Scientist: What surface does this nanobody cover on its target, an RCK C-terminal domain-containing protein from Corallococcus?

Colleague: A largely hydrophobic patch made of a helix, the loop before it and a strand near the C terminus. The complexes are all computer models, so every structure and binding outcome here is a prediction, not a measurement.

Scientist: The target sequence is MTRMPRVFLYNPFESDCIEDLIDRWIKAEVARGWTKELVRVRHGPDKPLDDLKPGDTLYIIGHGDVTPNRMVDRAASDGGTPEVLQPHELAARLLADGLTDRAITIKIYSCLAARGVLDSFATNAAIQIKLKCGSNAGMSCKFNIYGYDEIVSILVLNPQTGEYGKFVGELKQDVTGESDDTIELTTVKASSSRRLLVKKGFGFM

The starting nanobody is EVQLVESGGGLVQAGESLRLSCAASGSGLRVYAMGWYRQPPGKQREGVAAIILDEVTKYAESVKGRFAISKANAKNTVYLQMNSLRPEDTAVYYCKVLGPGRSYWGQGTQVTVSS

Structure prediction before any mutation:
């Protein structure tokens, strides 16, 4: 049997805010029976992404923001000043962390980040990642890059289905003003909102 | 300096087709992506279709299966083939070009679909 592909859960921020989401994702995977090999990594010295190998998947985890074209370390409801990454900053950080041109799958896992056609954070970030981390001055790459155009959950147990998975969420606004808005999980898998942004191959076309 | 020249708009009947084009030119121009946005009457501008790095196409859900984006690379020209047009496709259509460090907008072309 060949090596099983791994799933890297990557916090691109200096702050620890995303670590809580990664903790919950890993806990859910353990409860599901450890059906996938998860690797926890974060932005930092010593090239933490050097260990990516062909077939691995890289999840780049962050929050969407009402301000377009950026990813943040915390939801607006959490308060405080968020740490912000623009598309080019994320790509530069990935390069500095050791992301090179390898046959992997890259998933920009941030709510609503692929929504829109050209002005989405995920589209701009995917372009910058190819340009900085691809081969032949970004004219080719061995990786696919995806984004998500809906609200998406981390790995959770869905009470409606009794199954573990990643799901599309819906914002439920309280029109009475008596409680805060909430995110309710649907039974639709997050993969249904996944959009290809950069396709592996030669860019000589 | 970058120039965008849009063409192909007009008045058509529901069910008919139109083909929009947008030619981008400029000294030293690098084009990462090209696409189309539209602004229906009284509504906010919304994305319609894009082609990213000459390879990946992306469509708004409302136009999938009816619209097709393509690009003539030698000319930096993007086309939007719009089939099975509906009155709700009525809008000003704008070309957008994404380059290094900035993006560029066309001046827009009117598409009107009568029932």
């Amino acid at each position: 049997m060949t090596r099983m592909p791994r799933v890297f859960l990557y916090n691109p921020f200096e702050s620890d805010c995303i670590e809580d989401l990664i903790d919950r994702w890993i806990k859910a995977e353990v409860a599901r029976g450890w059906t996938k090999e998860l690797v926890r990594v974060r932005h930092g010295p010593d090239k933490p992404l050097d260990d990516l190998k062909p077939g691995d998947t890289l999840y780049i985890i962050g929050h969407g923001d009402v301000t377009p074209n950026r990813m943040v370390d915390r939801a607006a409801s959490d308060g405080g000043t968020p740490e912000v990454l623009q598309p080019h900053e994320l790509a530069a950080r990935l390069l500095a962390d050791g992301l090179t041109d390898r046959a992997i799958t890259i998933k920009i896992y941030s709510c609503l980040a692929a929504r829109g056609v050209l002005d989405s954070f995920a589209t701009n970030a995917a372009i910058q990642i190819k340009l900085k981390c691809g081969s032949n001055a970004g004219m080719s790459c061995k990786f696919n890059i995806y984004g998500y155009d809906e609200i998406v959950s981390i790995l959770v147990l869905n009470p409606q289905t009794g199954e573990y998975g990643k799901f599309v969420g819906e914002l439920k606004q309280d029109v009475t003003g008596e409680s805060d808005d909430t995110i309710e999980l649907t039974t639709v898998k997050a993969s249904s909102s996944r959009r290809l942004l950069v396709k592996k191959g030669f860019g000589f076309m | 300096e970058v120039q965008l020249v849009e063409s192909g708009g007009g008045l058509v009947q529901a069910g008919e087709s139109l083909r929009l084009s947008c030619a981008a030119s400029g000294s030293g121009l690098r084009v990462y992506a090209m696409g189309w946005y539209r602004q229906p009457p009284g509504k906010q501008r919304e994305g319609v279709a894009a082609i990213i790095l000459d390879e990946v196409t992306k469509y708004a859900e409302s136009v999938k299966g009816r619209f097709a984006i393509s690009k003539a690379n030698a000319k930096n020209t993007v086309y939007l083939q719009m089939n099975s047009l509906r009155p709700e496709d009525t809008a000003v259509y704008y070309c957008k070009v994404l380059g290094p460090g900035r993006s560029y907008w066309g001046q827009g072309t009117q598409v009107t679909v009568s029932s």

How do they meet?

Colleague: Numbering runs sequentially along each chain, without an antibody scheme. Every residue we name from 114 upward is the target's, and the rest are the binder's. Tyr32 in CDR1 and Ile52 and Leu53 in CDR2 lie against the helix around Ile127. Framework Tyr37, Ala50 and Lys96 cover the loop around Leu118, while Val56 rests on the strand. This design is our first running best.

Scientist: What does Leu98Ile/Gly101Asn do in CDR3?

Colleague: Predicted affinity is lower, and the model cannot place the variant reliably. Leu98 only grazes Leu118, Asn124 and Ile127, and Gly101 has no consistent contact. Earlier branching or the loss of a flexible glycine may disturb the loop.

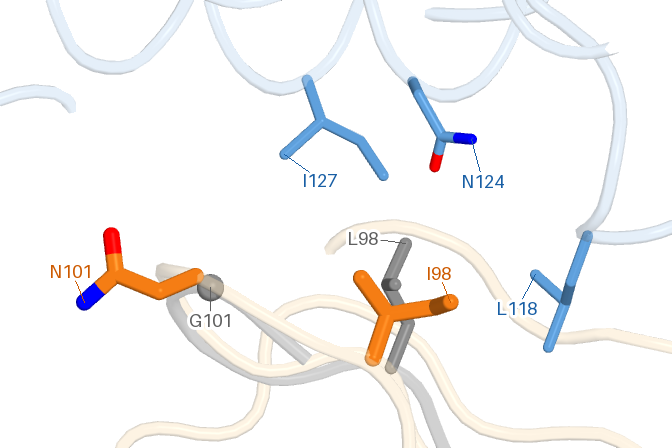
Leu98Ile/Gly101Asn near Leu118, Asn124 and Ile127, with old side chains gray, new ones orange and target residues blue. Here and below, any dashes link polar atoms that lie close in one sampled model; the text counts only contacts that most of the models share.

Scientist: And Leu53Tyr/Asp54Tyr in CDR2?

Colleague: It is predicted to be harmful, with no dependable binding position. Leu53 sits against Ile127 and Lys130, while Asp54 just brushes Met205. Adjacent tyrosines may be hard to fit there.

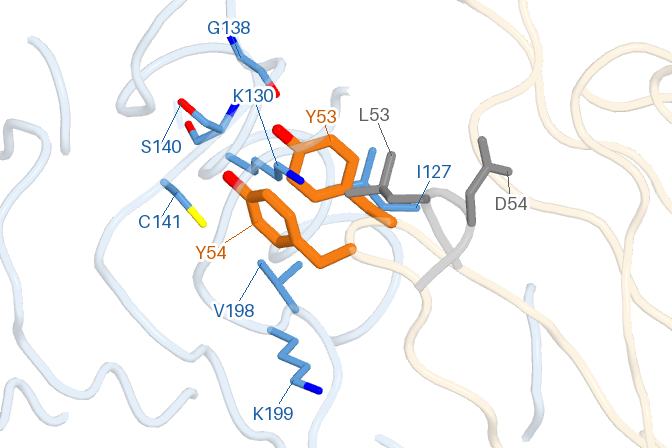
Leu53Tyr/Asp54Tyr laid onto the earlier design's pose, near Ile127, Lys130 and Val198.

Scientist: What about Ile52Met/Glu55Tyr, in the same loop?

Colleague: The predicted effect is negative, and the placement is uncertain. Ile52 nestles against Thr123 and Ile127, whereas Glu55 only skims Lys130 and the C-terminal region. Flexible methionine may fit the helix less snugly than branched isoleucine, though the tyrosine could equally be responsible.

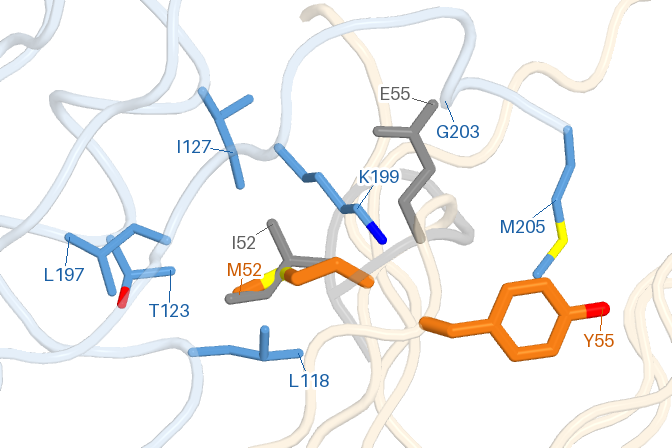
Ile52Met/Glu55Tyr with Thr123, Ile127 and Lys199.

Scientist: How does Tyr32Phe/Leu53Arg fare?

Colleague: It is less likely to bind, by the model, which finds no convincing arrangement. Tyr32 lies on Ile127 and Leu131, and phenylalanine removes only its hydroxyl. Arginine brings a positive charge to where Leu53 meets Lys130, so repulsion is plausible.

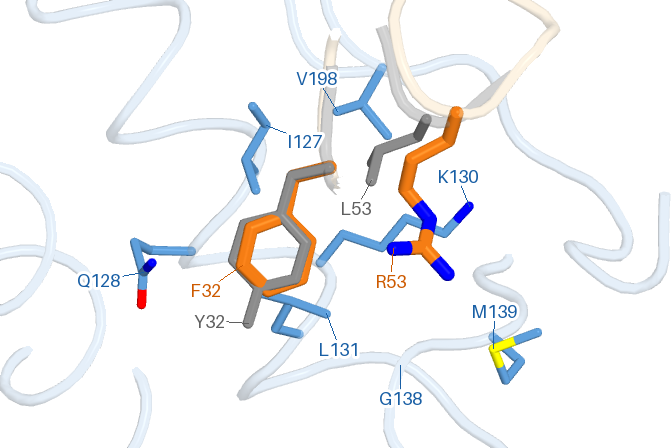
Tyr32Phe/Leu53Arg laid onto the earlier design's pose, beside Ile127, Lys130 and Leu131.

Scientist: Next is Gly35Asp/Ile52Leu.

Colleague: Predicted affinity drops, and the complex is poorly defined. Gly35 in CDR1 lightly touches Leu118, so aspartate might force a charge against a hydrophobic side chain. Leucine also reshapes the group that meets Thr123 and Ile127.

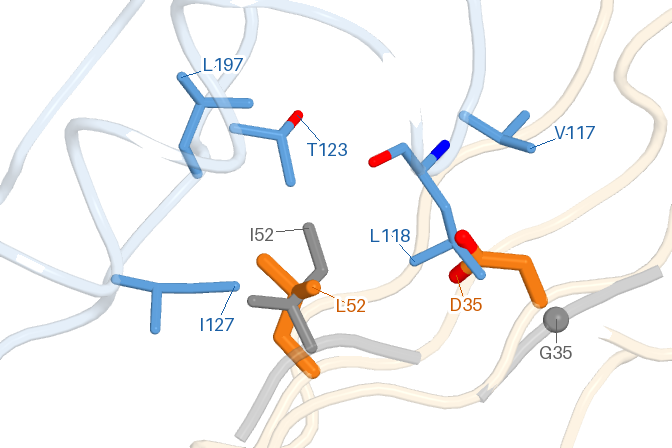
Gly35Asp/Ile52Leu laid onto the earlier design's pose, near Leu118, Thr123 and Ile127.

Scientist: What happens with Tyr32Val/Asp54Ala?

Colleague: This step is predicted to be helpful and becomes the running best. Val32 keeps Ile127 and Leu131 and adds Phe204, while Ala54 settles onto Met205, which aspartate hardly reached. Val31 and Met34 also pick up Met205, and Arg30 hydrogen-bonds to the Ala137 backbone. Leu53 loses Ile127 and Val56 loses Lys199. Smaller, nonpolar side chains seem to make room for the target's hydrophobic tail, though neither change is tested alone.

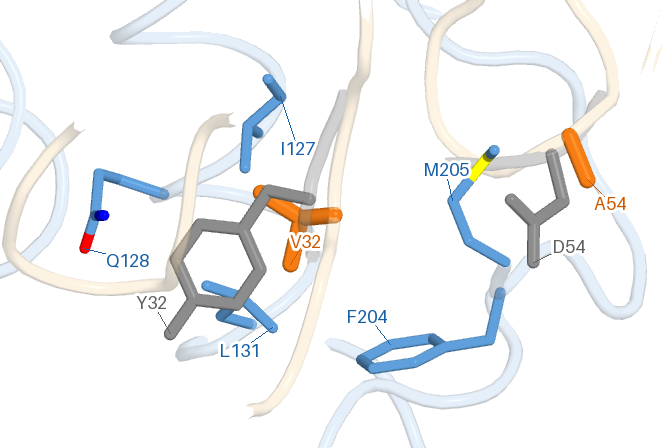
Tyr32Val/Asp54Ala among Ile127, Leu131, Phe204 and Met205.

Scientist: From there, what about Val32Met/Ala54Tyr?

Colleague: The predicted effect is negative. Met32 holds the helix but loses Phe204. Tyr54 reaches both Phe204 and Met205, yet Ile51 and Lys71 let go of Met205, and Leu53 of Gly203. The added bulk may nudge the tail out of place.

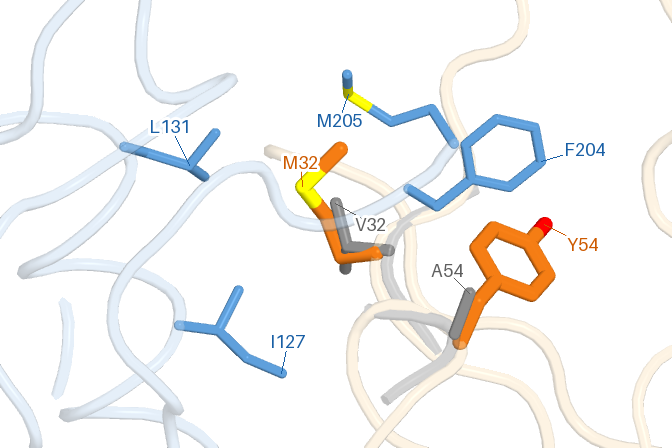
Val32Met/Ala54Tyr with Ile127, Leu131, Phe204 and Met205.

Scientist: And Ile51Val/Ile52Leu?

Colleague: Predicted affinity is much lower, with no trustworthy placement. Ile51 supports Met205, and Ile52 meets Thr123 and Ile127. Both replacements are still hydrophobic, which suggests that exact shape matters in this stretch of CDR2.

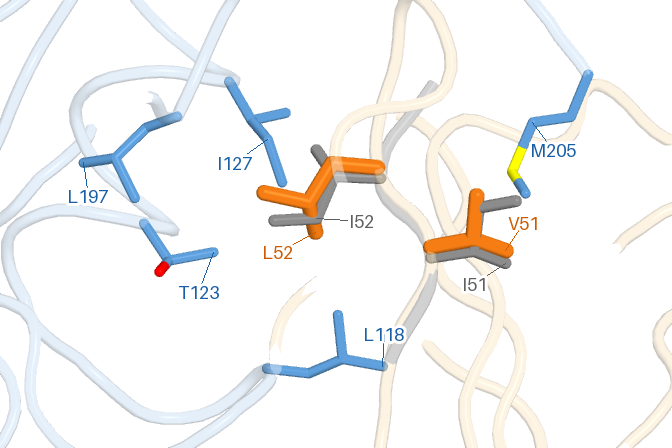
Ile51Val/Ile52Leu near Thr123, Ile127 and Met205.

Scientist: What comes of Leu53Phe/Leu98Lys?

Colleague: It is far more likely to bind, by the model, and takes over as the running best. Phe53 keeps Lys130, Val198, Gly203 and a backbone-to-backbone hydrogen bond with Phe204. It gives up packing against Phe204 but adds Ile127 and Leu131. Lys98 leaves Leu118 to lie along Ile127 and hydrogen-bond to Asn124, while Tyr37 loses its bond to the Asp119 side chain. The ring probably fills the space between helix and strand better, and lysine offers both a carbon chain and a polar tip. Their shares of the gain can't be separated.

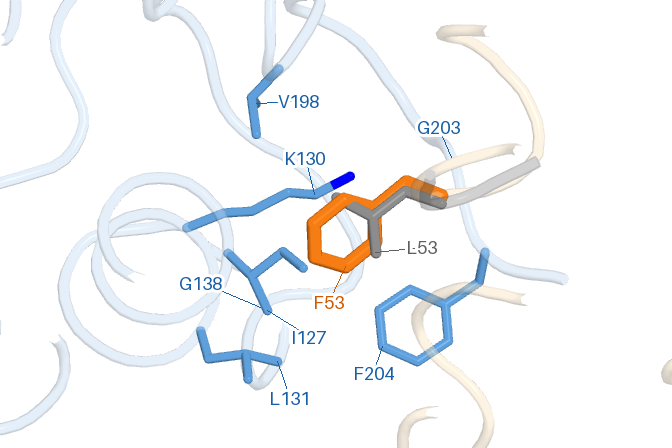
Leu53Phe among Ile127, Lys130, Leu131, Val198 and Phe204.

Scientist: Then Ile51Lys/Phe53Ile?

Colleague: That is predicted to be harmful. Lys51 still reaches Met205, but Ile53 touches only Val198, Lys199 and Phe204, losing the helix and the backbone bond. Val32 also slips off Leu131. A new salt bridge from Lys96 to Asp119 apparently doesn't compensate.

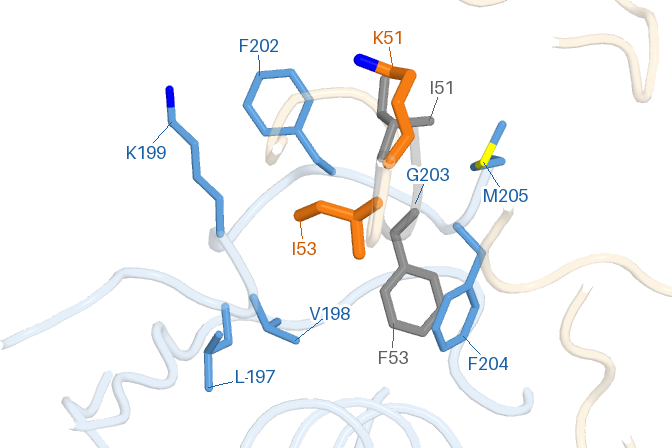
Ile51Lys/Phe53Ile beside Val198, Lys199, Phe204 and Met205.

Scientist: How about Arg30Tyr/Val31Leu in CDR1?

Colleague: Predicted affinity falls. Tyr30 stays on Phe204 and Leu31 on Met205, but arginine's hydrogen bond to the Ala137 backbone goes. Lys98 shifts from Ile127 to Leu118, and Ala33 loses Leu118. These losses seem to outweigh the bonds that Tyr37 and Lys96 gain with Asp119.

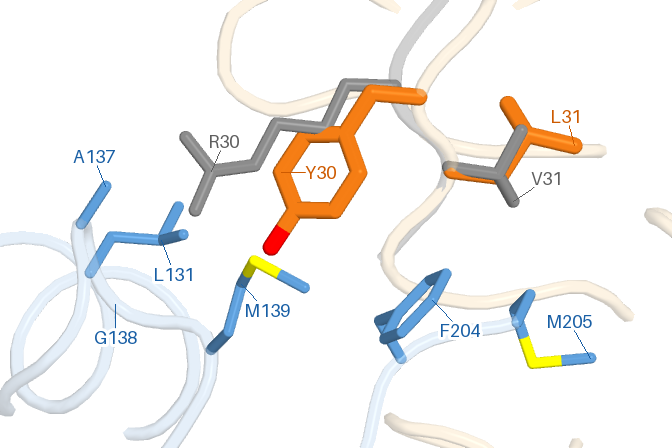
Arg30Tyr/Val31Leu near Ala137, Phe204 and Met205.

Scientist: What does Ile52Gly/Phe53Leu do?

Colleague: The predicted effect is strongly negative, and the model settles on no clear complex. Glycine removes a side chain lying on Ile127 and may loosen CDR2. Leucine was accommodated at 53 earlier, but without reaching Leu131 as the ring does. Together they likely weaken the hold on the helix.

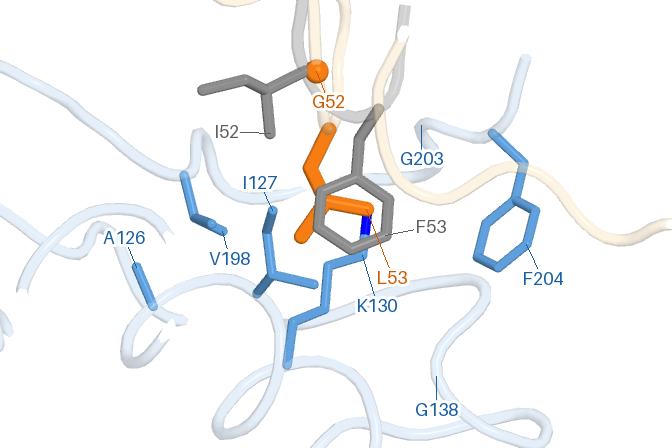
Ile52Gly/Phe53Leu laid onto the earlier design's pose, near Ile127, Lys130 and Val198.

Scientist: And Arg30Phe/Gly35Ser?

Colleague: This variant is much less likely to bind, by the model, and its position is unresolved. A phenylalanine side chain cannot make Arg30's bond to Ala137, and serine may crowd the spot where Gly35 grazes Leu118. With no reliable structure, both explanations are tentative.

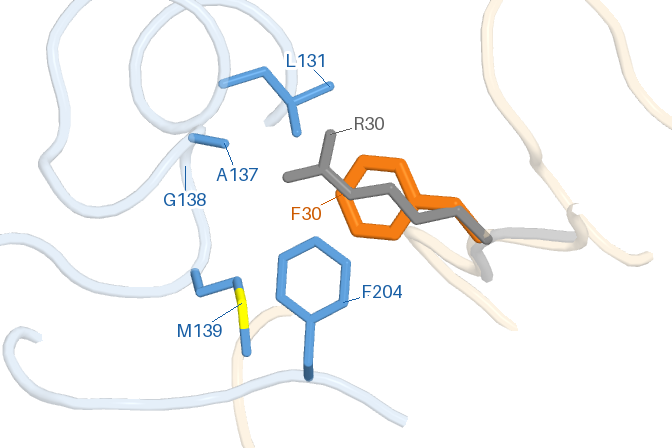
Arg30Phe laid onto the earlier design's pose, beside Ala137 and Phe204.

Scientist: What about Arg30Ser/Pro100Leu?

Colleague: It is predicted to be harmful. Ser30 loses Ala137 and scarcely reaches Phe204. In CDR3, Leu100 gains Leu131 but gives up Pro100's backbone hydrogen bond to Gln128. Val31 forms a backbone bond with Met205, yet Val32, Tyr37 and Ala50 lose packing on Ile127, Leu118 and Val117, respectively. The binder appears to sit less closely across the patch.

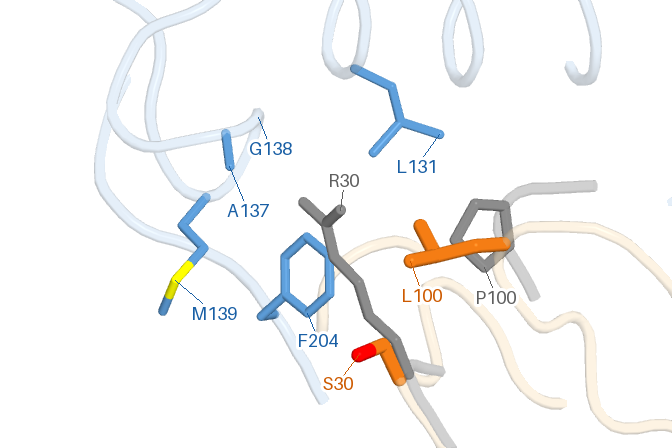
Arg30Ser/Pro100Leu with Leu131, Ala137 and Phe204.

Scientist: How does Met34Leu/Lys58Val turn out?

Colleague: Predicted affinity is lower. Leu34 keeps Met205. Lys58 in CDR2, however, hydrogen-bonds to Thr123 and the backbones of Ala114 and Gly116 while lying against Val117 and Leu197. Short, nonpolar valine retains only Val117, which plausibly explains the decline despite new bonds to Asp119 elsewhere.

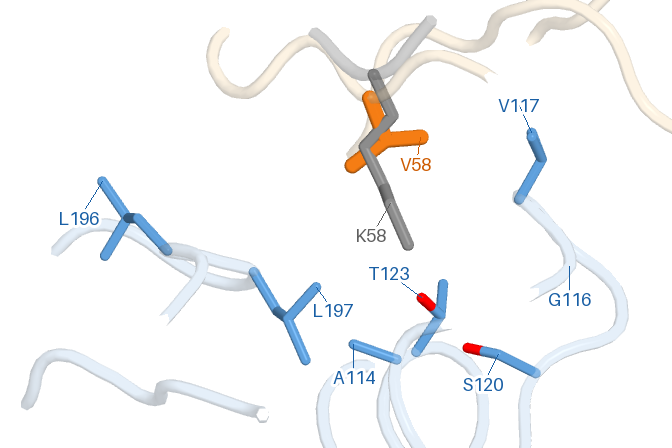
Lys58Val near Ala114, Gly116, Val117, Thr123 and Leu197.

Scientist: And Phe53Tyr/Lys58Arg?

Colleague: The predicted effect is negative and large, with no credible placement. Tyrosine adds a hydroxyl to a ring surrounded mostly by nonpolar groups. Arginine keeps the charge, but its broad, flat end may not fit where lysine's compact tip makes its hydrogen bonds. Either could be the cause.

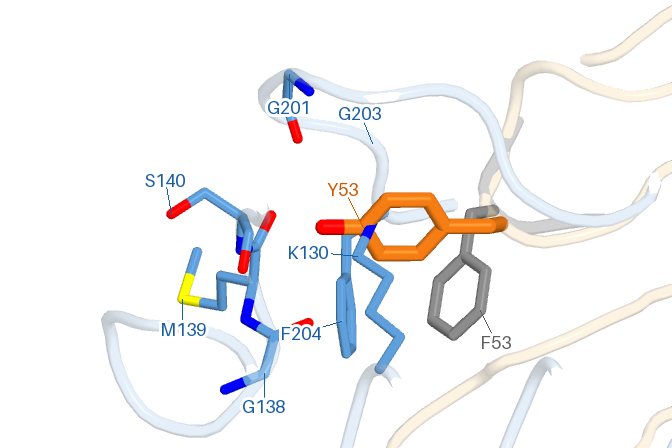
Phe53Tyr laid onto the earlier design's pose, near Lys130, Gly203 and Phe204.

Scientist: Which design comes out best overall?

Colleague: The one carrying Tyr32Val/Leu53Phe/Asp54Ala/Leu98Lys. Its predicted affinity is far higher than the start's, although the model is only moderately sure of the interface. Its sequence is EVQLVESGGGLVQAGESLRLSCAASGSGLRVVAMGWYRQPPGKQREGVAAIIFAEVTKYAESVKGRFAISKANAKNTVYLQMNSLRPEDTAVYYCKVKGPGRSYWGQGTQVTVSS

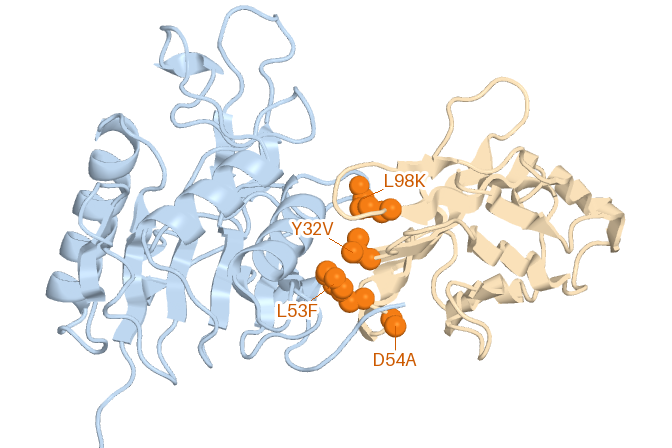
The whole final complex, with the target pale blue, the binder pale orange and side chains that differ from the start as orange spheres.

Scientist: So what does this target want from a binder?

Colleague: The predictions favor closely fitted hydrophobic groups on the helix at Ile127 and Leu131: a compact valine at 32, isoleucine at 52 and phenylalanine at 53, which also reaches the strand. Around Met205 they favor a small alanine at 54, supported by Val31, Met34 and Ile51. Tyr37 and Ala50 cover Val117 and Leu118, and Val56 covers the strand, though none of these is varied.

Around that core, they favor long side chains with hydrogen-bonding tips: Arg30 for Ala137, Lys58 for Ala114, Gly116 and Thr123, and Lys98 for Asn124. They disfavor variants that replace Arg30, Gly35, Ile52 or Lys58, put tyrosine or arginine at 53, or add bulk at 54. Gaining a salt bridge to Asp119 doesn't offset losses elsewhere. Since all the changes come in pairs, each preference for a single position remains an inference.